The target was the ribonuclease P protein component from Chloroflexota.

Target sequence: MRREQRLRHRKDFAAAYRQGRTQGNQFLVVRVRPNGTGVTRFGFVAGKIVGGAVVRNRVKRQLREAARSIPTAAGLDIVIGARKSSAAVDYRKLRQALAALIKRADAAPPGAGPSNGQEQA

Starting binder sequence: MSKIEKELKQLGKLLSKEIFDVVYEDYQRIKKKYKAGKEPSPEMEKEINELFSMYRKDFDIPPQ

Modelled complex:
Amino acid sequence: MRREQRLRHRKDFAAAYRQGRTQGNQFLVVRVRPNGTGVTRFGFVAGKIVGGAVVRNRVKRQLREAARSIPTAAGLDIVIGARKSSAAVDYRKLRQALAALIKRADAAPPGAGPSNGQEQA
Amino acid sequence: MSKIEKELKQLGKLLSKEIFDVVYEDYQRIKKKYKAGKEPSPEMEKEINELFSMYRKDFDIPPQ
């Protein structure tokens, strides 16, 4: 199923945290590691520093939606962690913050990708 | 309990289970690497402190 590319195994989380390229800002931290496949997978984590269960689930849902809307390169494991201040901002700010980190972590598609599949209509 | 063990406990309370499991695995690996039989070596403490600092900074968790 598209849109549901999740990291499932603790080993993959561990590899991303030990070996991944790390980028962060006030709201988020991302770790990015090539996974040896053609499929990019996402992990979303929010610890109790972010808030209670309702808050953590909301933030993770927002990050999942944001990640779905942001182009990424293939074959990466991307773990997106919420920092404390992520709970206090709206979706647009979180998406903007995530997009910036994806770019800084070299997780965006090649800028001049040959045929982007985009229609120009 | 040692300063390191108190910090590990704090991280266990504040990090998600997924992330804490990674921290704990690495903490145990570092301990095994040095086989601390008496007191922690300075090198072991440095590695553990670097490990904890990385996660603390990632999630904006203050020191204990």
């Amino acid at each position: 199923m598209r849109r549901e590319q999740r990291l499932r195994h603790r080993k993959d989380f561990a590899a991303a945290y030990r070996q991944g390229r790390t980028q962060g800002n006030q709201f988020l931290v991302v770790r990015v590691r090539p996974n040896g496949t053609g499929v990019t997978r996402f992990g979303f984590v929010a610890g109790k520093i972010v808030g209670g269960a309702v808050v953590r689930n909301r933030v993770k849902r927002q990050l999942r939606e944001a990640a779905r809307s942001i182009p990424t390169a293939a074959g990466l494991d991307i773990v997106i962690g919420a920092r404390k201040s992520s709970a206090a901002v709206d979706y647009r700010k979180l998406r903007q913050a995530l997009a910036a980190l994806i770019k800084r972590a070299d997780a965006a598609p090649p800028g001049a990708g040959p045929s982007n599949g985009q229609e120009q209509a | 309990m040692s300063k390191i063990e108190k910090e590990l406990k704090q991280l266990g309370k504040l990090l998600s289970k997924e992330i804490f499991d990674v921290v704990y695995e690495d903490y145990q690996r570092i301990k095994k690497k040095y086989k601390a039989g008496k007191e922690p070596s300075p090198e072991m403490e440095k590695e553990i402190n670097e490990l904890f600092s990385m996660y603390r900074k990632d999630f904006d968790i203050p020191p204990q």

All structures and outcomes here were computed rather than measured, so they are plausible but unverified predictions.

The first candidate was N49K, and it was predicted to bind as tightly as the starting design. Neither asparagine nor lysine at this position in the binder's third helix kept steady contact with the target. The starting design remained the best so far.

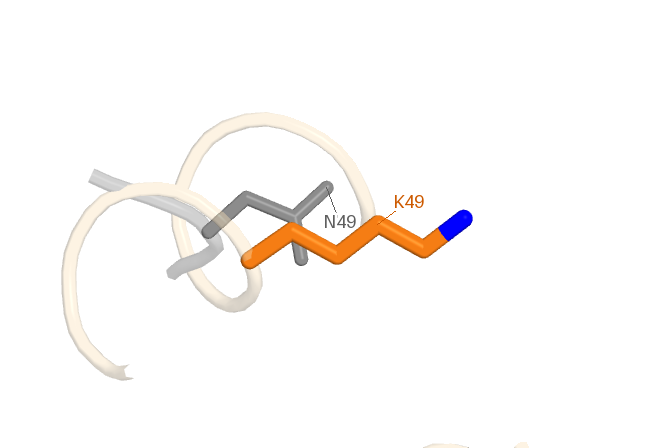
N49K, with no target residue near enough to draw; close-ups show old side chains in gray, new ones in orange and target residues in blue. In every panel, a dashed line is a polar contact in that particular model; some don't hold up in repeat predictions, and the text doesn't count them.

Judged against the best design so far, the V22F variant's predicted hold was far looser. Valine, in the second helix, had nestled against the target's F13 and A14, whereas the variant could not be placed reliably. The ring was probably too bulky for that space.

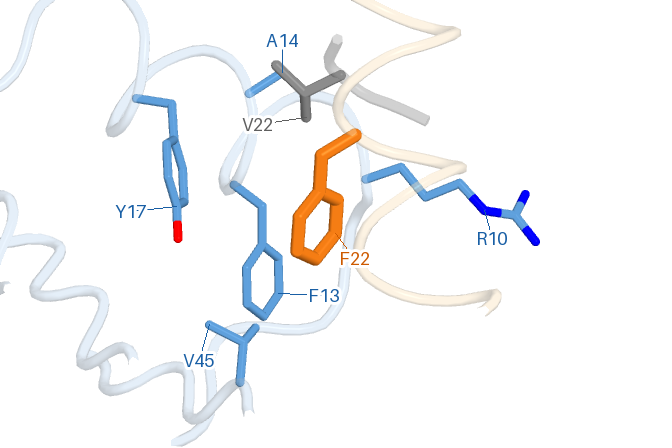
V22F with target residues R10, F13, A14, Y17 and V45.

Y55K seemed to diminish predicted affinity sharply. The third-helix tyrosine had rested against the target's Y17, and with lysine no dependable binding arrangement emerged. A charged side chain was likely a poor replacement for nonpolar contact with that ring.

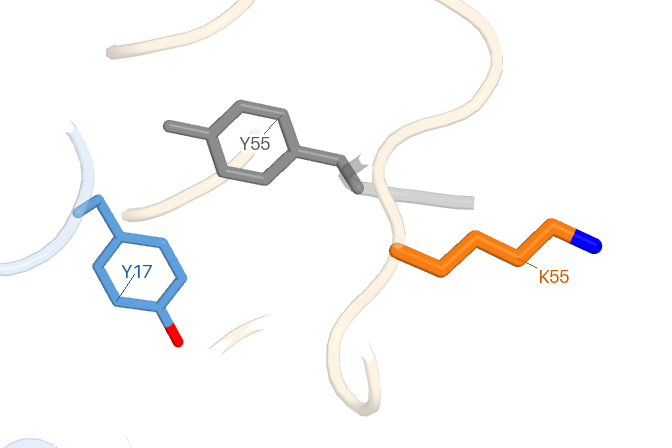
Y55K, laid onto the earlier design's pose, with the target's Y17.

Next came S16G+D58N, a looser binder in the model, with an uncertain position on the target. Loop residue S16 had only grazed the target's V45, A46 and G47, while D58 had touched its V29 and formed a salt bridge with its R31. Either the lost charge or glycine's extra flexibility could have been responsible.

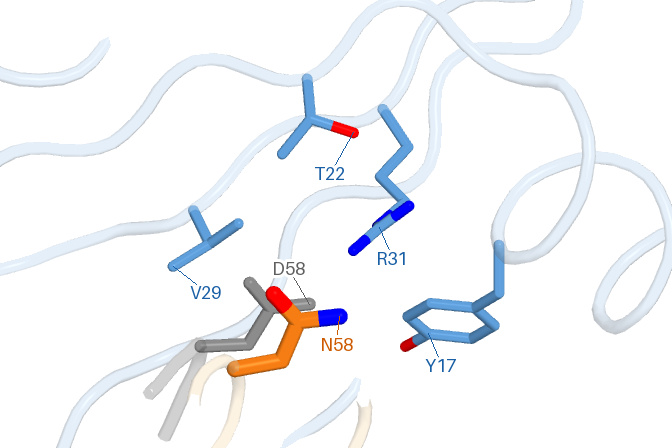
D58N with target residues Y17, T22, V29 and R31.

The modelled grip of S16A+K57Y+F59M+D60K was neither firmer nor looser. A16 settled against the target's V45, Y57 reached its T22, G24 and V29, and K60 hydrogen-bonded through the backbone to its R83. However, F59 had lain among the target's Y17, V29, V45 and G81, and methionine merely brushed I49 instead. Gains and losses may have cancelled, and none of these mutations was kept.

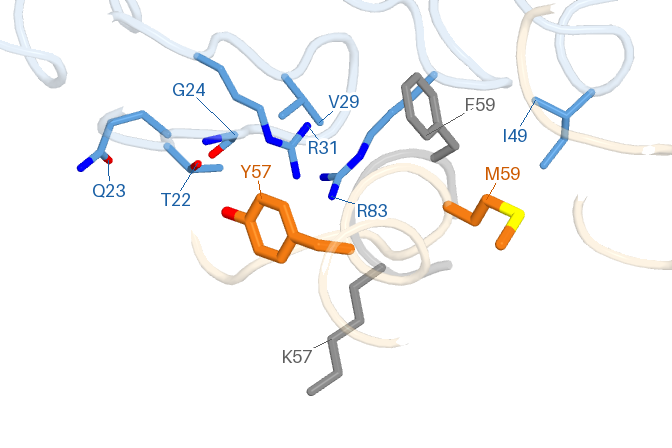
K57Y and F59M with target residues including T22, G24, V29, I49 and R83.

L14R appeared to lower computed affinity. Leucine, in the first helix, had made backbone-to-backbone hydrogen bonds with the target's K48 and I49, but the arginine variant had no trustworthy placement. Arginine offers the same backbone groups, so perhaps leucine's side chain had held them in position.

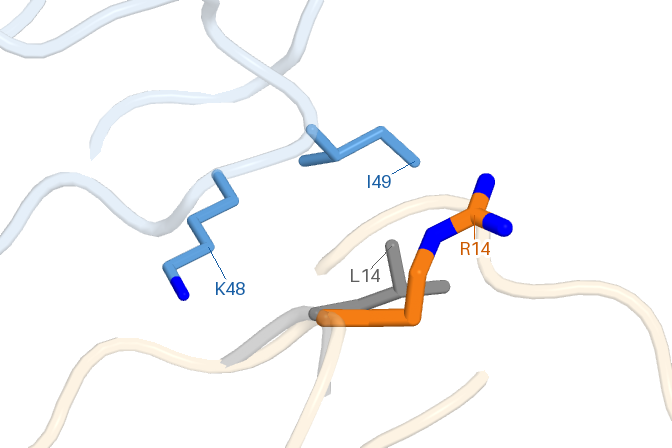
L14R with the target's K48 and I49.

The following candidate, V22I+M54K+Y55I+D58P, was predicted to bind more tightly and became the best design so far. I22 added the target's Y17 and R18 to valine's contacts with F13 and A14, and I55 stayed against Y17. Other changes looked unfavorable: K54 put a positive charge near the target's R31, where methionine had rested, and P58 gave up the salt bridge to that arginine. Broader nonpolar contact may have outweighed these costs, but no single mutation could be credited.

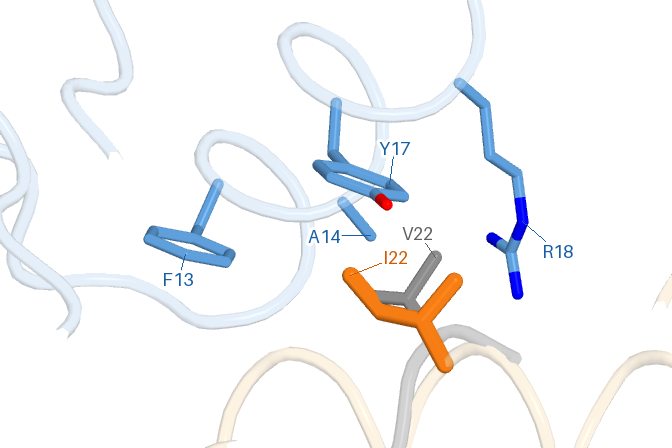
V22I with target residues F13, A14, Y17 and R18.

Against this new best, D21E+P58R had a looser predicted hold. E21 formed a salt bridge with the target's R10, which aspartate had only skimmed. R58 hydrogen-bonded to the target's Y17 but brought another positive charge beside its R31, and the binder's F59 lost touch with the target's G81. Repulsion was a plausible cause, though the mutations were not separated.

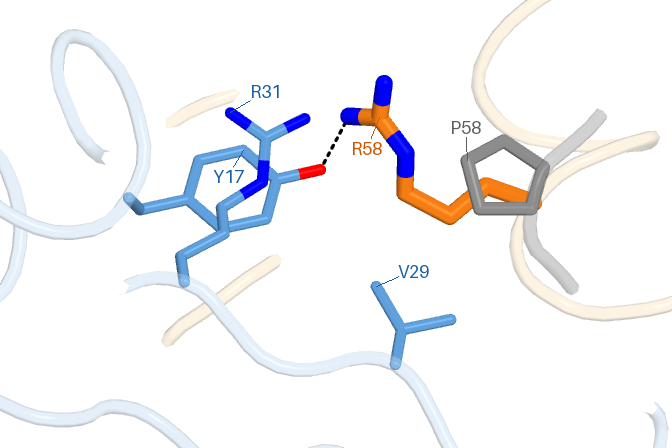
P58R with target residues Y17, V29 and R31.

I22V+P58I seemed to reduce modelled affinity. Valine lost isoleucine's contact with the target's F13. I58 touched the target's Y17 as well as V29, but the binder's F59 again parted from the target's G81. Extra nonpolar contact at position 58 was apparently not enough to offset the losses.

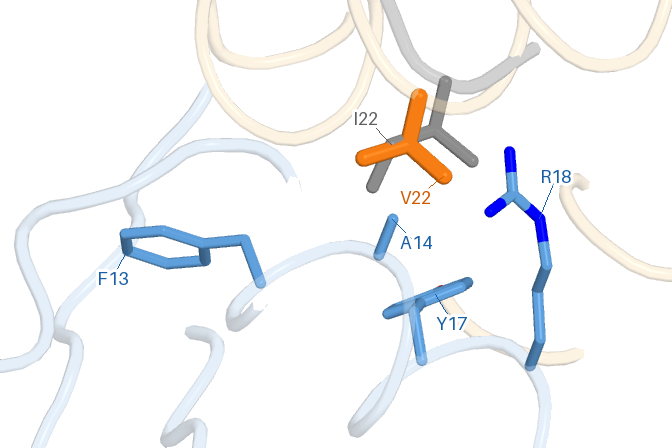
I22V with target residues F13, A14, Y17 and R18.

The candidate I61V was predicted to be a looser binder. Isoleucine, in the binder's tail, had just reached the target's I49, while the shorter valine made no lasting contact. The binder's E18 also left the target's V45. Even a glancing contact may have helped seat the binder.

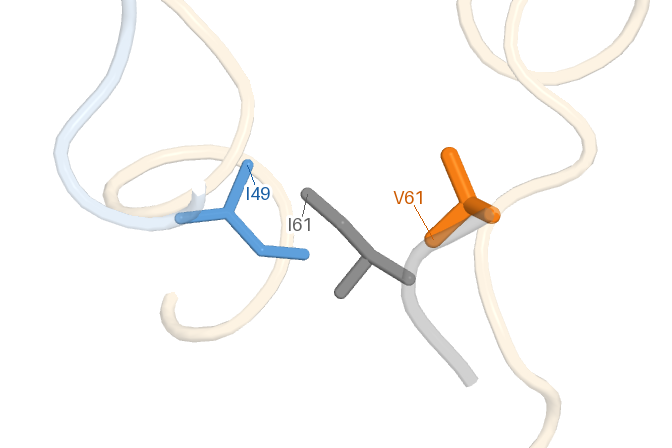
I61V with the target's I49.

Relative to the best design so far, L14F+E18S+E25L+D26N held on far more loosely in the model, with no convincing bound arrangement. E25 had formed salt bridges with the target's R10 and R18, and D26 with R18, which neutral replacements could not do. The mutations also replaced E18, which had lain against the target's F13 and V45, and enlarged the backbone-bonding L14. The lost charges were likely contributors, but the blame could not be divided.

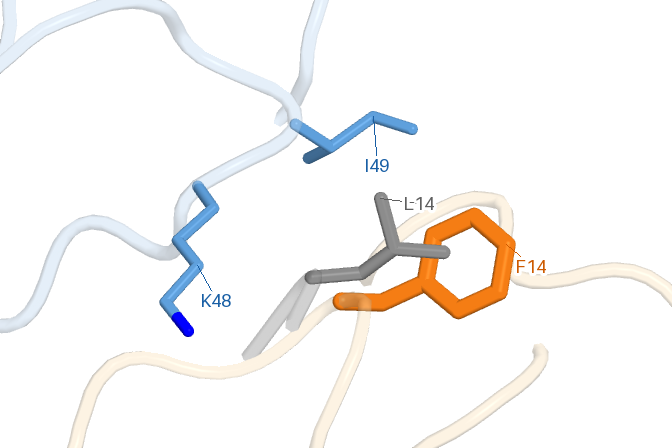
L14F with the target's K48 and I49.

P58D seemed to enhance predicted affinity, giving a new best design so far. The restored aspartate kept the backbone hydrogen bond to the target's R83, recovered the salt bridge with its R31 and hydrogen-bonded to its Y17. The binder's F59 also regained the target's Y17 and V45, although D60 lost a salt bridge with the target's R83. An acid evidently suited this spot, suggesting that the earlier group of mutations had succeeded despite its proline.

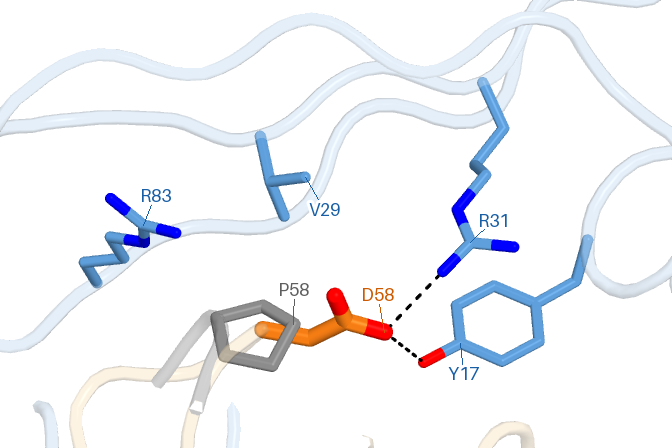
P58D with target residues Y17, V29, R31 and R83.

K54T was evaluated next, and the model made it a far looser binder that could not be positioned with confidence. Lysine's only notable interaction had been a like-charge approach to the target's R31, so the contacts did not explain this. Methionine and lysine are both long and favor helices, whereas the short, branched threonine may have unsettled the third helix.

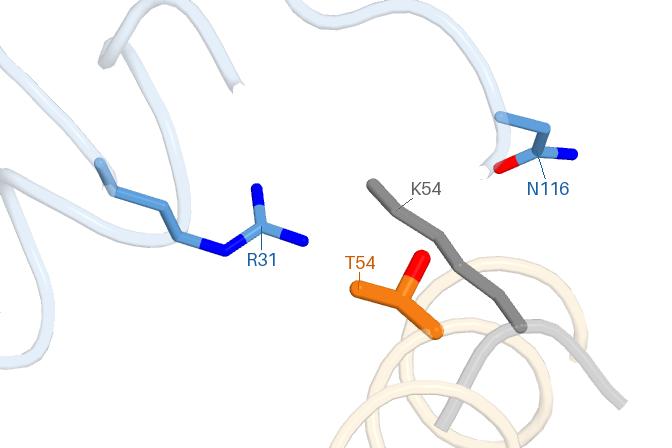
K54T with the target's R31 and N116.

The predicted hold of N49K+I55V was firmer, and it became the best design so far. K49, like asparagine, stayed clear of the target, and V55 touched the target's Y17 more lightly than isoleucine had. These contacts offered no clear reason for the gain. N49K alone had been neutral, which hinted at I55V, but that comparison involved a different design.

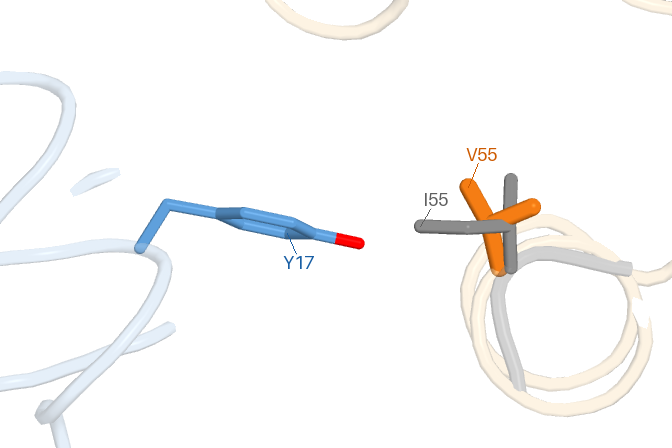
I55V with the target's Y17.

S16M appeared to cut computed affinity steeply. Methionine pressed against the target's V45, A46 and G47, which serine had only brushed. Meanwhile, the binder's L14 lost its backbone hydrogen bond with the target's I49, and binder residues E18 and F59 left the target's V45 and V29, respectively. The larger side chain probably wedged the surfaces apart.

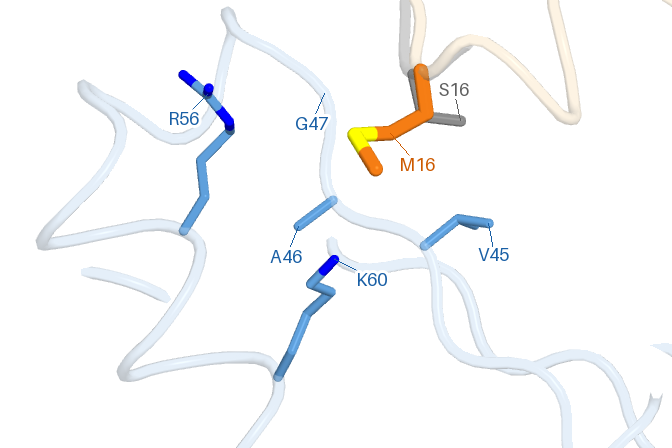
S16M with target residues V45, A46, G47, R56 and K60.

With I22V alone, the resulting binder was predicted to be as tight as the best design so far. Valine retained contact with the target's F13, A14, Y17 and R18, though the binder's D21 lost a backbone hydrogen bond to the target's R10. This suggested that P58I had been the costlier half of the earlier pair. Isoleucine stayed.

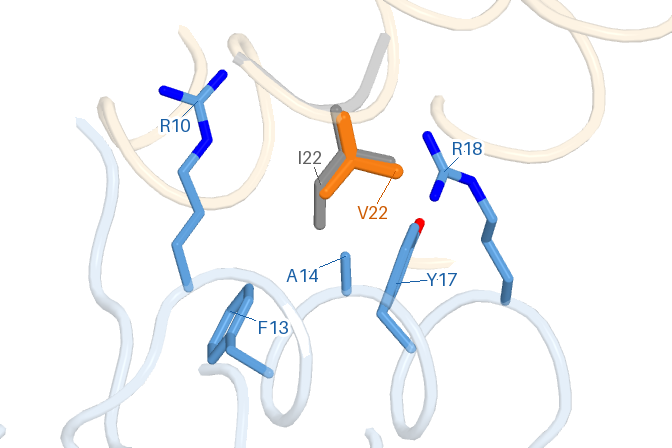
I22V with target residues R10, F13, A14, Y17 and R18.

The E18A variant's modelled grip was about the same, and it was not adopted. Alanine still touched the target's F13 but no longer its V45, and the binder's D21 again lost its bond to the target's R10. Glutamate's length and charge thus seemed dispensable here.

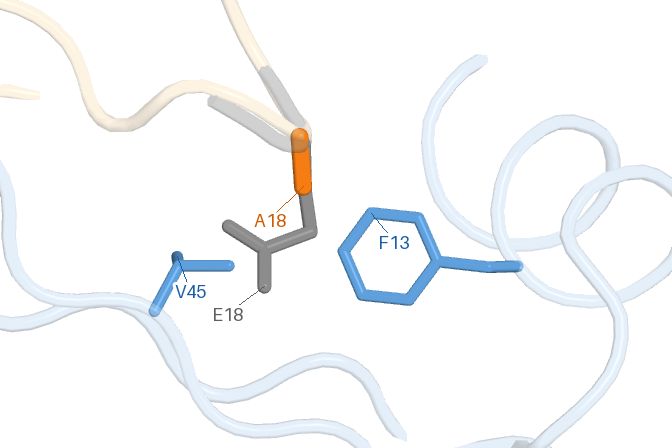
E18A with the target's F13 and V45.

K9L+I22V seemed to leave predicted affinity intact, and it was also set aside. Neither lysine nor leucine at position 9, in the first helix, engaged the target steadily, and V22 made the same contacts as before.

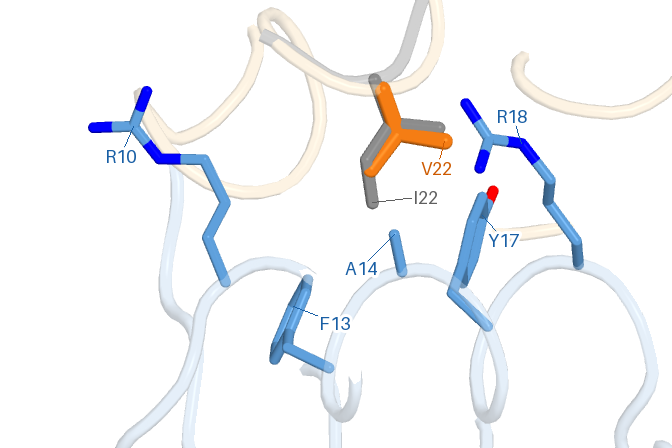
I22V with target residues R10, F13, A14, Y17 and R18.

The best design overall therefore carried V22I+N49K+M54K+Y55V, with D58 restored. It was predicted to bind far more tightly than the starting design, through a confidently modelled interface.

Final binder sequence: MSKIEKELKQLGKLLSKEIFDIVYEDYQRIKKKYKAGKEPSPEMEKEIKELFSKVRKDFDIPPQ

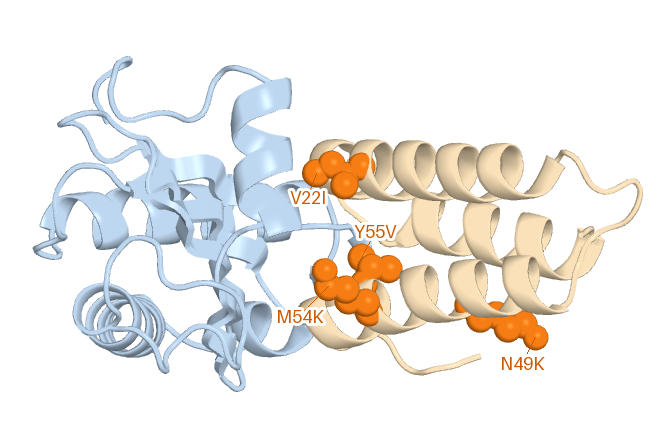
The final complex, with the target pale blue, the binder pale orange and the side chains that differ from the start as orange spheres.

For this target, the predictions favor a nonpolar center bordered by acidic residues. In the center, the binder's I19 and F59 covered the target's Y17 and V45, while position 22 suited isoleucine or valine against the target's F13 and A14. Position 55 accepted uncharged residues beside the target's Y17, with valine in the best design. At the border, the clearest preference was for D58 facing the target's R31. Keeping E25 and D26 opposite the target's R10 and R18 also looked prudent, although they were never changed alone.

The predictions also favor L14 for backbone pairing with the target's K48 and I49, a small residue such as serine at 16, a long one at 54 and isoleucine at 61. Binder positions 9, 18 and 49 appeared more forgiving. They argue against bulk at 16 or 22, a positive charge at 14 or 55, threonine at 54 and giving up the acid at 58.